The site on this DUF4404 family protein from Bacteroidota poses a mixed chemical problem. Its largely helical surface interleaves aliphatic side chains with acidic and basic ones, so a nanobody must cover nonpolar area without stranding charges away from water. All structures and binding outcomes described here are computed, not measured.

Target sequence: MDALDLSRRLKVLRRTVEMLQTELRHGHMDDELVRRIDTQLEDGIATDPRSAGLRTQVDVLRESTLTPRPELLRDAIRACDKLKDAIEGVVSALR

Starting nanobody: QLQLVESGGGLVQAGGSLRLSCTASGFPSYMGWFRQGPGKEREFVASISGIRGSTNYADSVKGRFTISRDNAKNTLYLQMNSLKSEDTAVYYCAAGYLSASPRFLDSSSYSYWGKGTRVTVSS

Computed backbone of the complex, before any changes:
């Protein structure tokens, strides 16, 4: 997969993470958006070595979605911010 | 496509130890070990998830087996101590990506599987 294709996929992933974060701010852990993030990771991102820098923040987001309790929503929102930042860092490095 | 490759299986005497490894070609959200003994259904052994490594173990291996992962090498380990003849099985590495409310003990929650590594415990 060339760098342009990876960058496009990362931008789609970032948008999906932002959509999840918006739902979290309204108090909703949207299971469909969580599943969509998984599908996008599976479609070439997670197996590309240039995306290895996302691993920590993907793991943090995963931890926050495993126990979807209302008191943990702020942690999930923060995890979305950190993952978006990590995605932007990888996209920038591909330039 | 995520690939999982197990290693470390072999023949060991009861009471002995083995360390299994599983190298992943990516960074799955959670990983686990399953095993299938002769004439038996595949059963859960252990799982690990997240950056803090939340772990689950089958009751039959608690206190004897330790699951861990090295994120820098994308490698999952299973340290098996105090091995018993009933631990004889083909051990499979399994993995999944981010999913809401995964059932870590359920093999249907894992999308990717290795080919397995054989462990034989002699008495």
């Amino acid at each position: 997969m060339d760098a342009l294709d990876l960058s496009r996929r990362l931008k789609v992933l970032r948008r999906t993470v932002e959509m999840l974060q918006t739902e979290l701010r309204h108090g909703h852990m949207d299971d469909e958006l969580v599943r969509r993030i998984d599908t996008q990771l599976e479609d070439g991102i997670a197996t590309d070595p240039r995306s290895a820098g996302l691993r920590t923040q993907v793991d943090v987001l995963r931890e926050s979605t495993l126990t979807p309790r209302p008191e943990l929503l702020r942690d999930a929102i923060r995890a979305c911010d950190k993952l978006k930042d990590a995605i932007e860092g990888v996209v920038s490095a591909l330039r | 496509q995520l690939q999982l490759v197990e290693s470390g299986g072999g023949l060991v005497q009861a009471g002995g130890s083995l360390r299994l490894s599983c190298t992943a070609s990516g960074f799955p959200s959670y990983m686990g070990w399953f095993r299938q003994g002769p004439g038996k259904e595949r059963e859960f052994v252990a799982s690990i998830s997240g950056i803090r490594g939340s772990t689950n173990y089958a009751d039959s291996v608690k206190g004897r087996f330790t699951i861990s992962r090295d994120n820098a090498k994308n490698t999952l380990y299973l340290q098996m101590n105090s091995l018993k003849s009933e631990d004889t099985a083909v051990y499979y590495c399994a993995a999944g990506y981010l999913s809401a409310s995964p059932r870590f003990l359920d093999s249907s929650s894992y999308s990717y599987w290795g080919k397995g590594t054989r462990v034989t415990v002699s008495s």

Numbering is sequential along each chain and follows no antibody scheme. Residues belong to the binder unless marked as the target's. Each candidate is compared with the parent sequence, the best design up to that point. The starting nanobody has no reliably predicted binding mode.

## Candidate 1: S54R

S54R against the parent sequence is a predicted tie. Neither design settles into a defined position on the target, so no contact can be assigned to serine or arginine. The substitution is not retained.

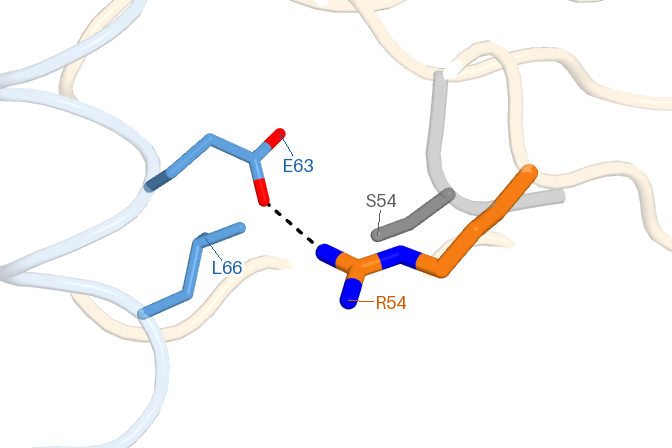
S54R with target E63 and L66, showing the old side chain in gray, the new one in orange and target residues in blue. Each close-up shows one of several predicted models, with close polar atoms joined by dashes; the text follows the consensus of the predictions, so the two can differ.

## Candidate 2: S29W, Y97F, Y112N

With S29W, Y97F and Y112N, the binder likely ranks below the parent sequence. The set adds one aromatic ring, removes another and deletes a hydroxyl at 97. Placement remains uncertain, leaving the decline unexplained, and the set is dropped.

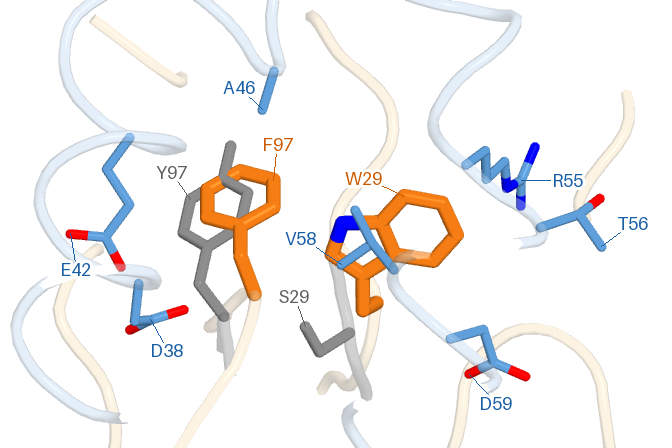
Y97F and S29W with target D38, E42, R55 and D59.

## Candidate 3: P28I, Y97F, S99G

Carrying P28I, Y97F and S99G, the binder is predicted to interact far more strongly than the parent sequence. A defined complex emerges: F97 lies against target D38, L41, E42 and A46, the G99 backbone hydrogen-bonds to target D38, and I28 grazes target R55.

Phenylalanine may be easier to bury than tyrosine, and glycine may let the loop approach the helix, but no substitution can be credited alone. All three carry forward.

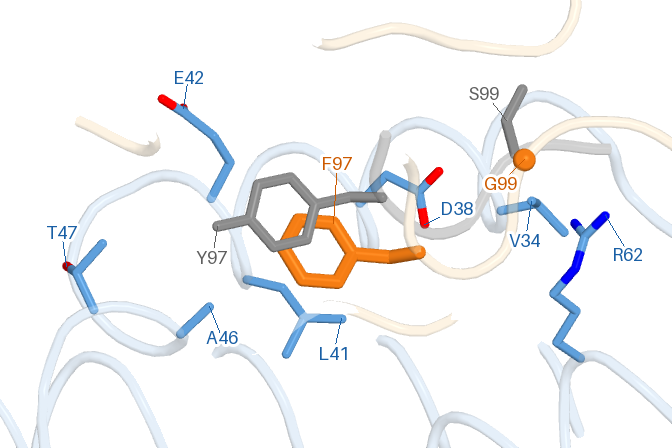
Y97F and S99G with target D38, L41, E42 and A46.

## Candidate 4: G96K, P102R, L105S

Against G96K, P102R and L105S, the parent sequence holds a large predicted advantage. R102 engages target L66 more closely than proline and hydrogen-bonds to target T67. K96 adds only glancing contact with target D38 and R62, while position 105 stays unengaged. The G99 hydrogen bond to target D38 disappears, possibly because replacing G96 distorts the loop.

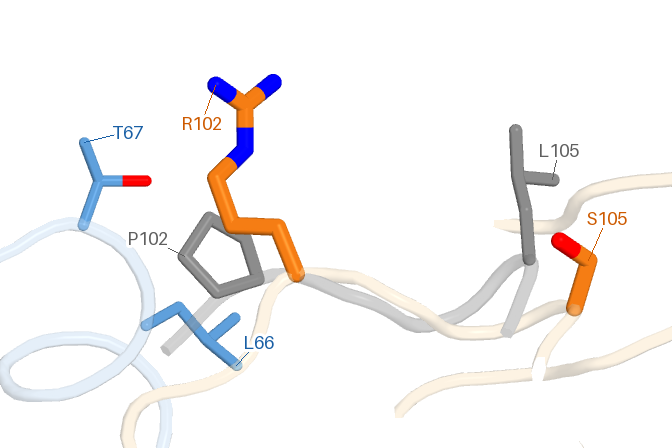
P102R and L105S with target L66 and T67.

## Candidate 5: F27Y, S29T, G50H

With F27Y, S29T and G50H, the binder is expected to rank far below the parent sequence, and its placement becomes uncertain. In the parent, F27 nestles among target A46, S51, A52, L54, R55 and V58, while S29 hydrogen-bonds to target D59 and G50 skims it. All three substitutions add bulk, which may crowd this region.

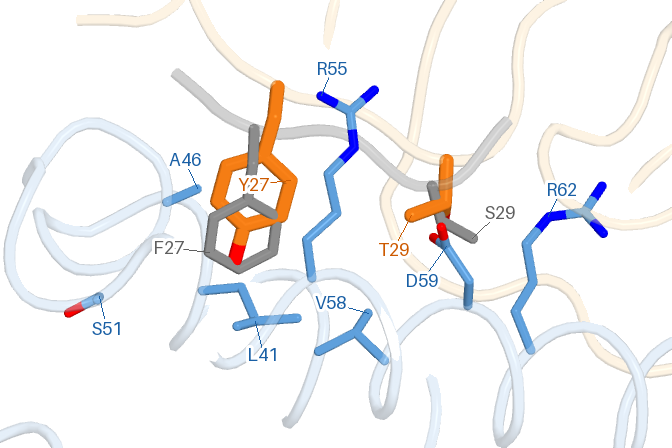
F27Y and S29T with target A46, S51, R55, V58 and D59.

## Candidate 6: R52G

Carrying R52G, the binder forms a stronger modelled interaction than the parent sequence. Yet glycine gives up the arginine's packing and salt bridge with target E63, and N71 and N74 lose hydrogen bonds to target R55. The contacts do not explain the gain; relief of loop strain is one possibility. R52G carries forward.

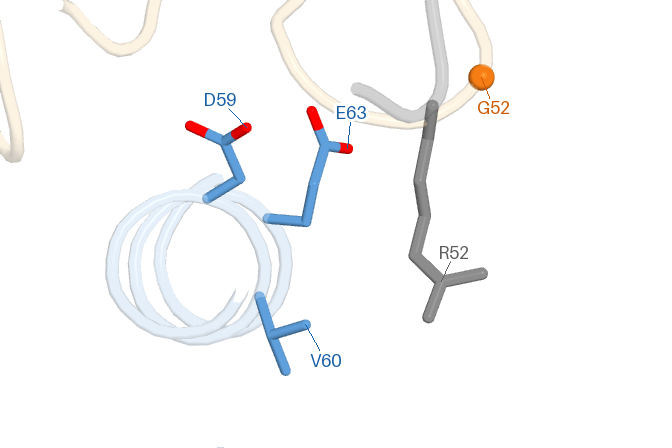
R52G with target D59, V60 and E63.

## Candidate 7: P102S

P102S and the parent sequence are about level in predicted binding. Both proline and serine rest against target L66, suggesting that this contact does not require the ring. The parent keeps P102.

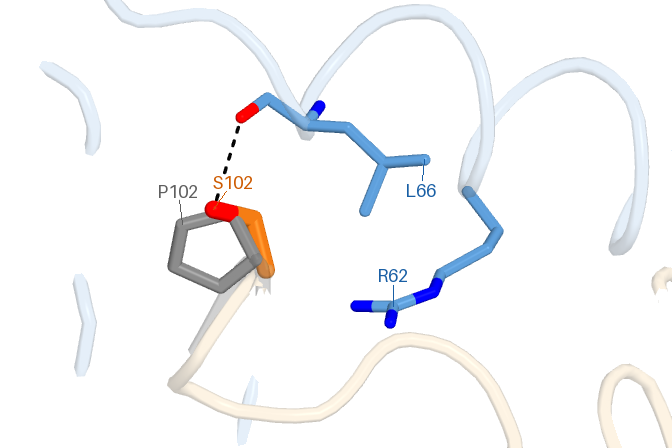
P102S with target R62 and L66.

## Candidate 8: G26L, I51V, F97L

With G26L, I51V and F97L, the binder likely falls far below the parent sequence, and no dependable complex is predicted. The set shrinks two packing residues, I51 against target D59 and V60, and F97 around target L41. It also enlarges G26 beside target A46 and T47. Lost packing and altered loop shape could both contribute.

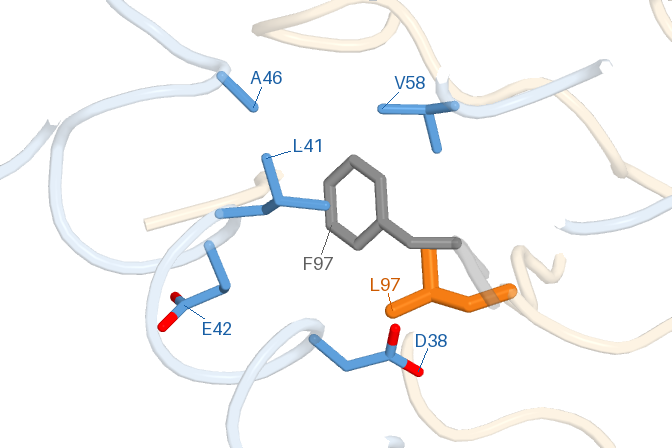
F97L, with the variant overlaid on the parent's pose, beside target D38, L41, E42 and A46.

## Candidate 9: S29R, I51K, F104D

Carrying S29R, I51K and F104D, the binder has a far weaker computed interaction than the parent sequence and no defined placement. Charged residues replace the S29 hydrogen bond donor to target D59, the I51 packing against target D59 and V60, and the F104 ring against target R62 and L66. Although opposite charges lie nearby, the costs of dehydration and poorer fit may dominate.

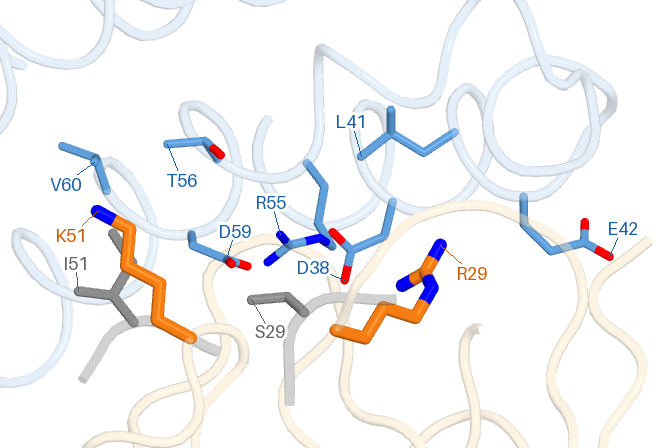
S29R and I51K, with the variant overlaid on the parent's pose, beside target R55, D59 and V60.

## Candidate 10: F27I

F27I against the parent sequence gives the parent a large predicted advantage. F27 contacts six target residues and forms a backbone-to-backbone hydrogen bond with target A46, whereas the variant cannot be placed reliably. Hydrophobicity alone appears insufficient, as a β-branched side chain probably cannot reproduce the flat ring's fit.

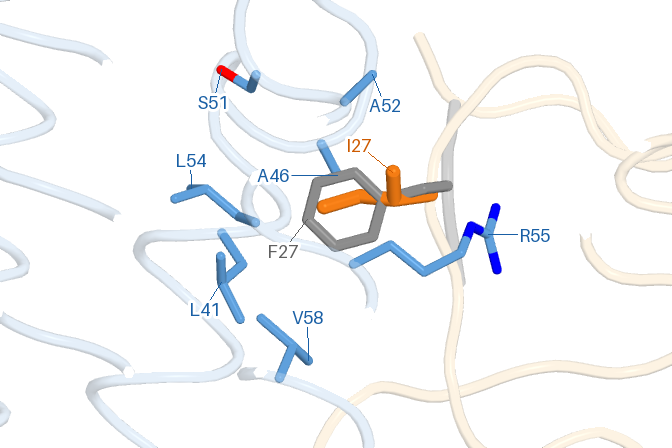
F27I with target A46, S51, A52, L54, R55 and V58.

## Candidate 11: S54R, A100G, F104Y

With S54R, A100G and F104Y, the binder is predicted to rank above the parent sequence. Previously unengaged, position 54 forms a salt bridge with target E63. Position 100 trades marginal contact with target D31 and V34 for a backbone hydrogen bond to target R62. Y104 also hydrogen-bonds to that arginine, replacing packing against target R62 and L66. Elsewhere, I51 reaches target E63, and L98 exchanges target V34 for V58.

Better polar pairing plausibly underlies the gain, though individual shares are unresolved. S54R alone ties in candidate 1, where no defined interface exists. All three carry forward.

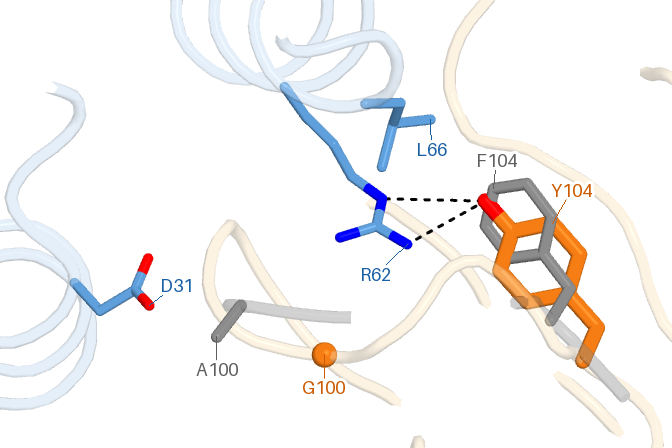
F104Y and A100G with target D31, R62 and L66.

## Candidate 12: G26H, F97V, P102E

Carrying G26H, F97V and P102E, the binder is expected to interact far more weakly than the parent sequence, and its binding mode is unresolved. Valine probably cannot span target L41, E42 and A46 as F97 does. Added bulk near target T47 and a charge beside target L66 may also matter.

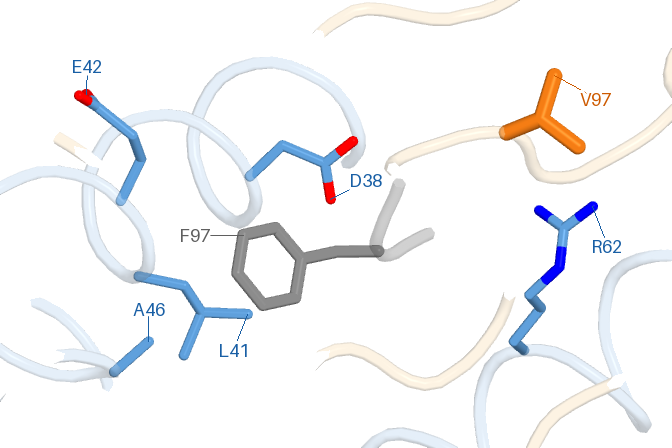
F97V, with the variant overlaid on the parent's pose, beside target L41, E42 and A46.

## Candidate 13: G26Y

Between G26Y and the parent sequence, the prediction heavily favors the parent. Where glycine only brushes target A46 and T47, tyrosine covers target A46 through P49 and hydrogen-bonds to the target T47 backbone. N74 also regains its bond to target R55.

However, F27 loses its backbone bond to target A46, L2 leaves target T47, and I51 leaves target E63. The new contacts seem to displace more valuable ones.

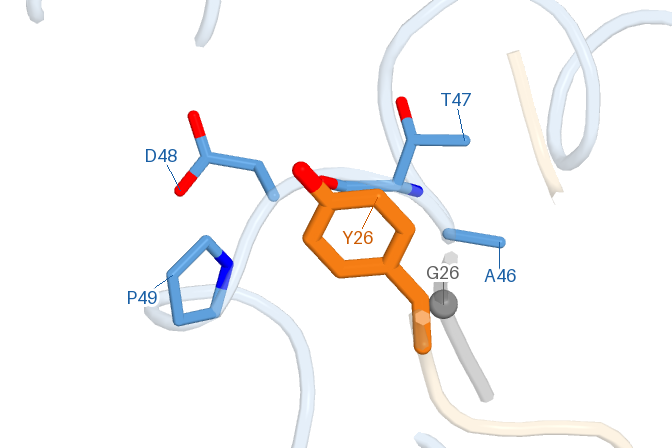
G26Y with target A46, T47, D48 and P49.

## Candidate 14: G26K, S101D, Y112W

With G26K, S101D and Y112W, the binder likely ranks far below the parent sequence and is modelled in a different orientation. Position 26 moves from target A46 and T47 to L66, position 101 from target R62 to A46 and T47, and position 112 from target E42 to D59 and E63. This rearrangement prevents any single-residue explanation.

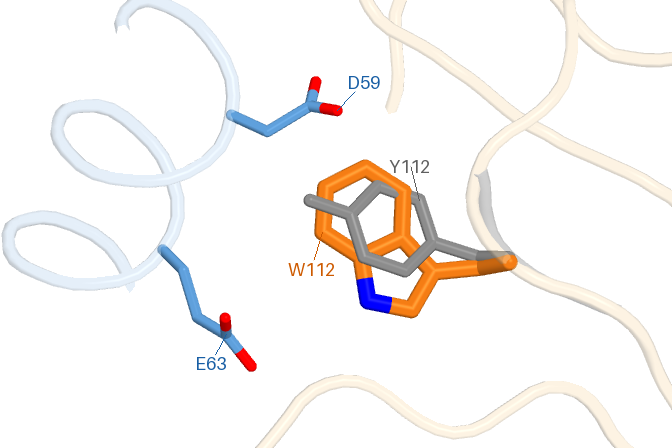
Y112W, with the parent overlaid on the new pose, beside target D59 and E63.

## Candidate 15: F27Y, L98E, P102V

Carrying F27Y, L98E and P102V, the binder forms a far weaker predicted interaction than the parent sequence, with no trustworthy geometry. L98 normally sits against target I37, V58, L61 and R62, a largely aliphatic patch where a carboxylate is probably costly. F27Y again accompanies a large decline, but its effect is not isolated.

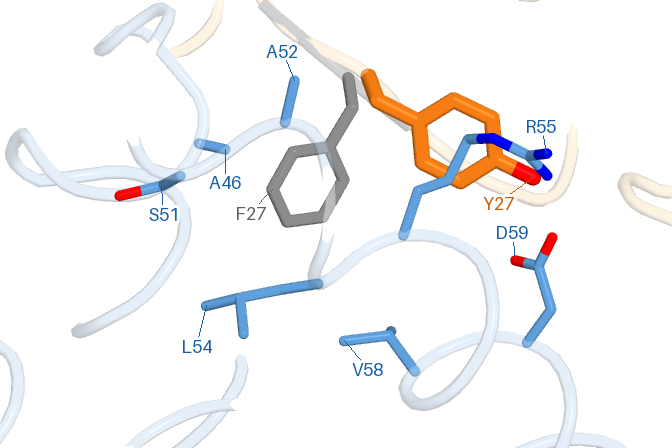
F27Y, with the variant overlaid on the parent's pose, beside target A46, S51, L54 and V58.

## Candidate 16: I28Y, G50K, G100E

Against I28Y, G50K and G100E, the parent sequence has a wide computed lead, and the variant's position is uncertain. In the parent, I28 and G50 lightly contact target R55 and D59, and G100 bonds to target R62 through its backbone. Larger side chains may crowd the interface or disfavor conformations that glycine permits.

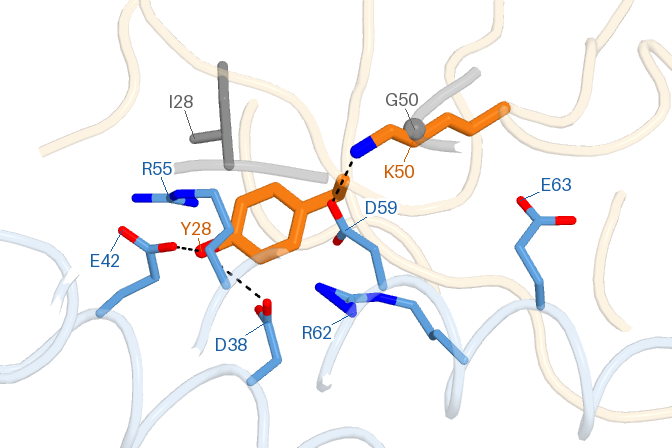
G50K and I28Y with target R55, D59, R62 and E63.

## Candidate 17: I51V, R54I, G96K

With I51V, R54I and G96K, the binder is predicted to rank far below the parent sequence. Target E63 loses both its packing with position 51 and its salt bridge with position 54. K96 gains packing and a backbone hydrogen bond with target R62, and Y112 bonds to target E42. Meanwhile, G100 loses its bond to target R62, F27 leaves target L54, and L98 leaves target V58. These scattered losses apparently outweigh the gains.

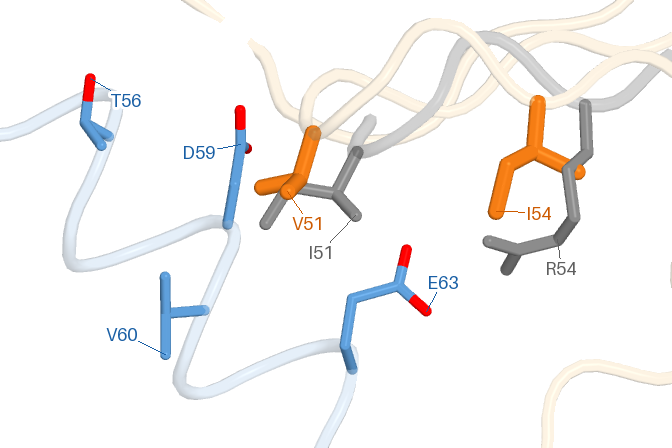
I51V and R54I with target D59, V60 and E63.

## Final design and interface requirements

Candidate 11 is the best design overall, with far better predicted binding than the start and a confidently modelled interface. It carries P28I, R52G, S54R, Y97F, S99G, A100G and F104Y.

Final sequence: QLQLVESGGGLVQAGGSLRLSCTASGFISYMGWFRQGPGKEREFVASISGIGGRTNYADSVKGRFTISRDNAKNTLYLQMNSLKSEDTAVYYCAAGFLGGSPRYLDSSSYSYWGKGTRVTVSS

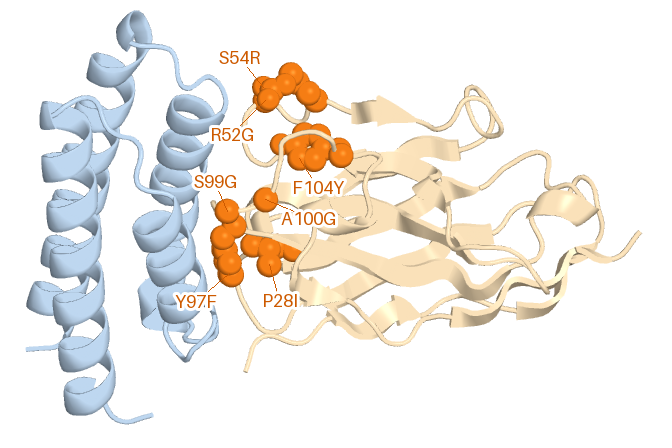
The final complex, with the target in pale blue, the binder in pale orange and side chains that differ from the start as orange spheres.

The predictions favor a set of nonpolar anchors: phenylalanine at 27 between target A46 and V58, phenylalanine at 97 over target L41, leucine at 98 against target I37, V58 and L61, and isoleucine at 51 beside target V60. Of these, only F27 is supported by a single substitution.

Around them, the favored design gives the target's charges specific partners. S29 pairs with target D59, R54 with target E63, and Y104 with target R62, while the backbone of residues 98 to 100 bonds to target D38 and R62. Glycine is preferred at 26 and 52 and accompanies gains at 99 and 100. Position 102 tolerates proline or serine.

The predictions argue against shrinking or charging the anchors, adding bulk at 26 and, less certainly, enlarging G50 or G96. They favor extra contacts only when the main anchors and their backbone hydrogen bonds stay in place.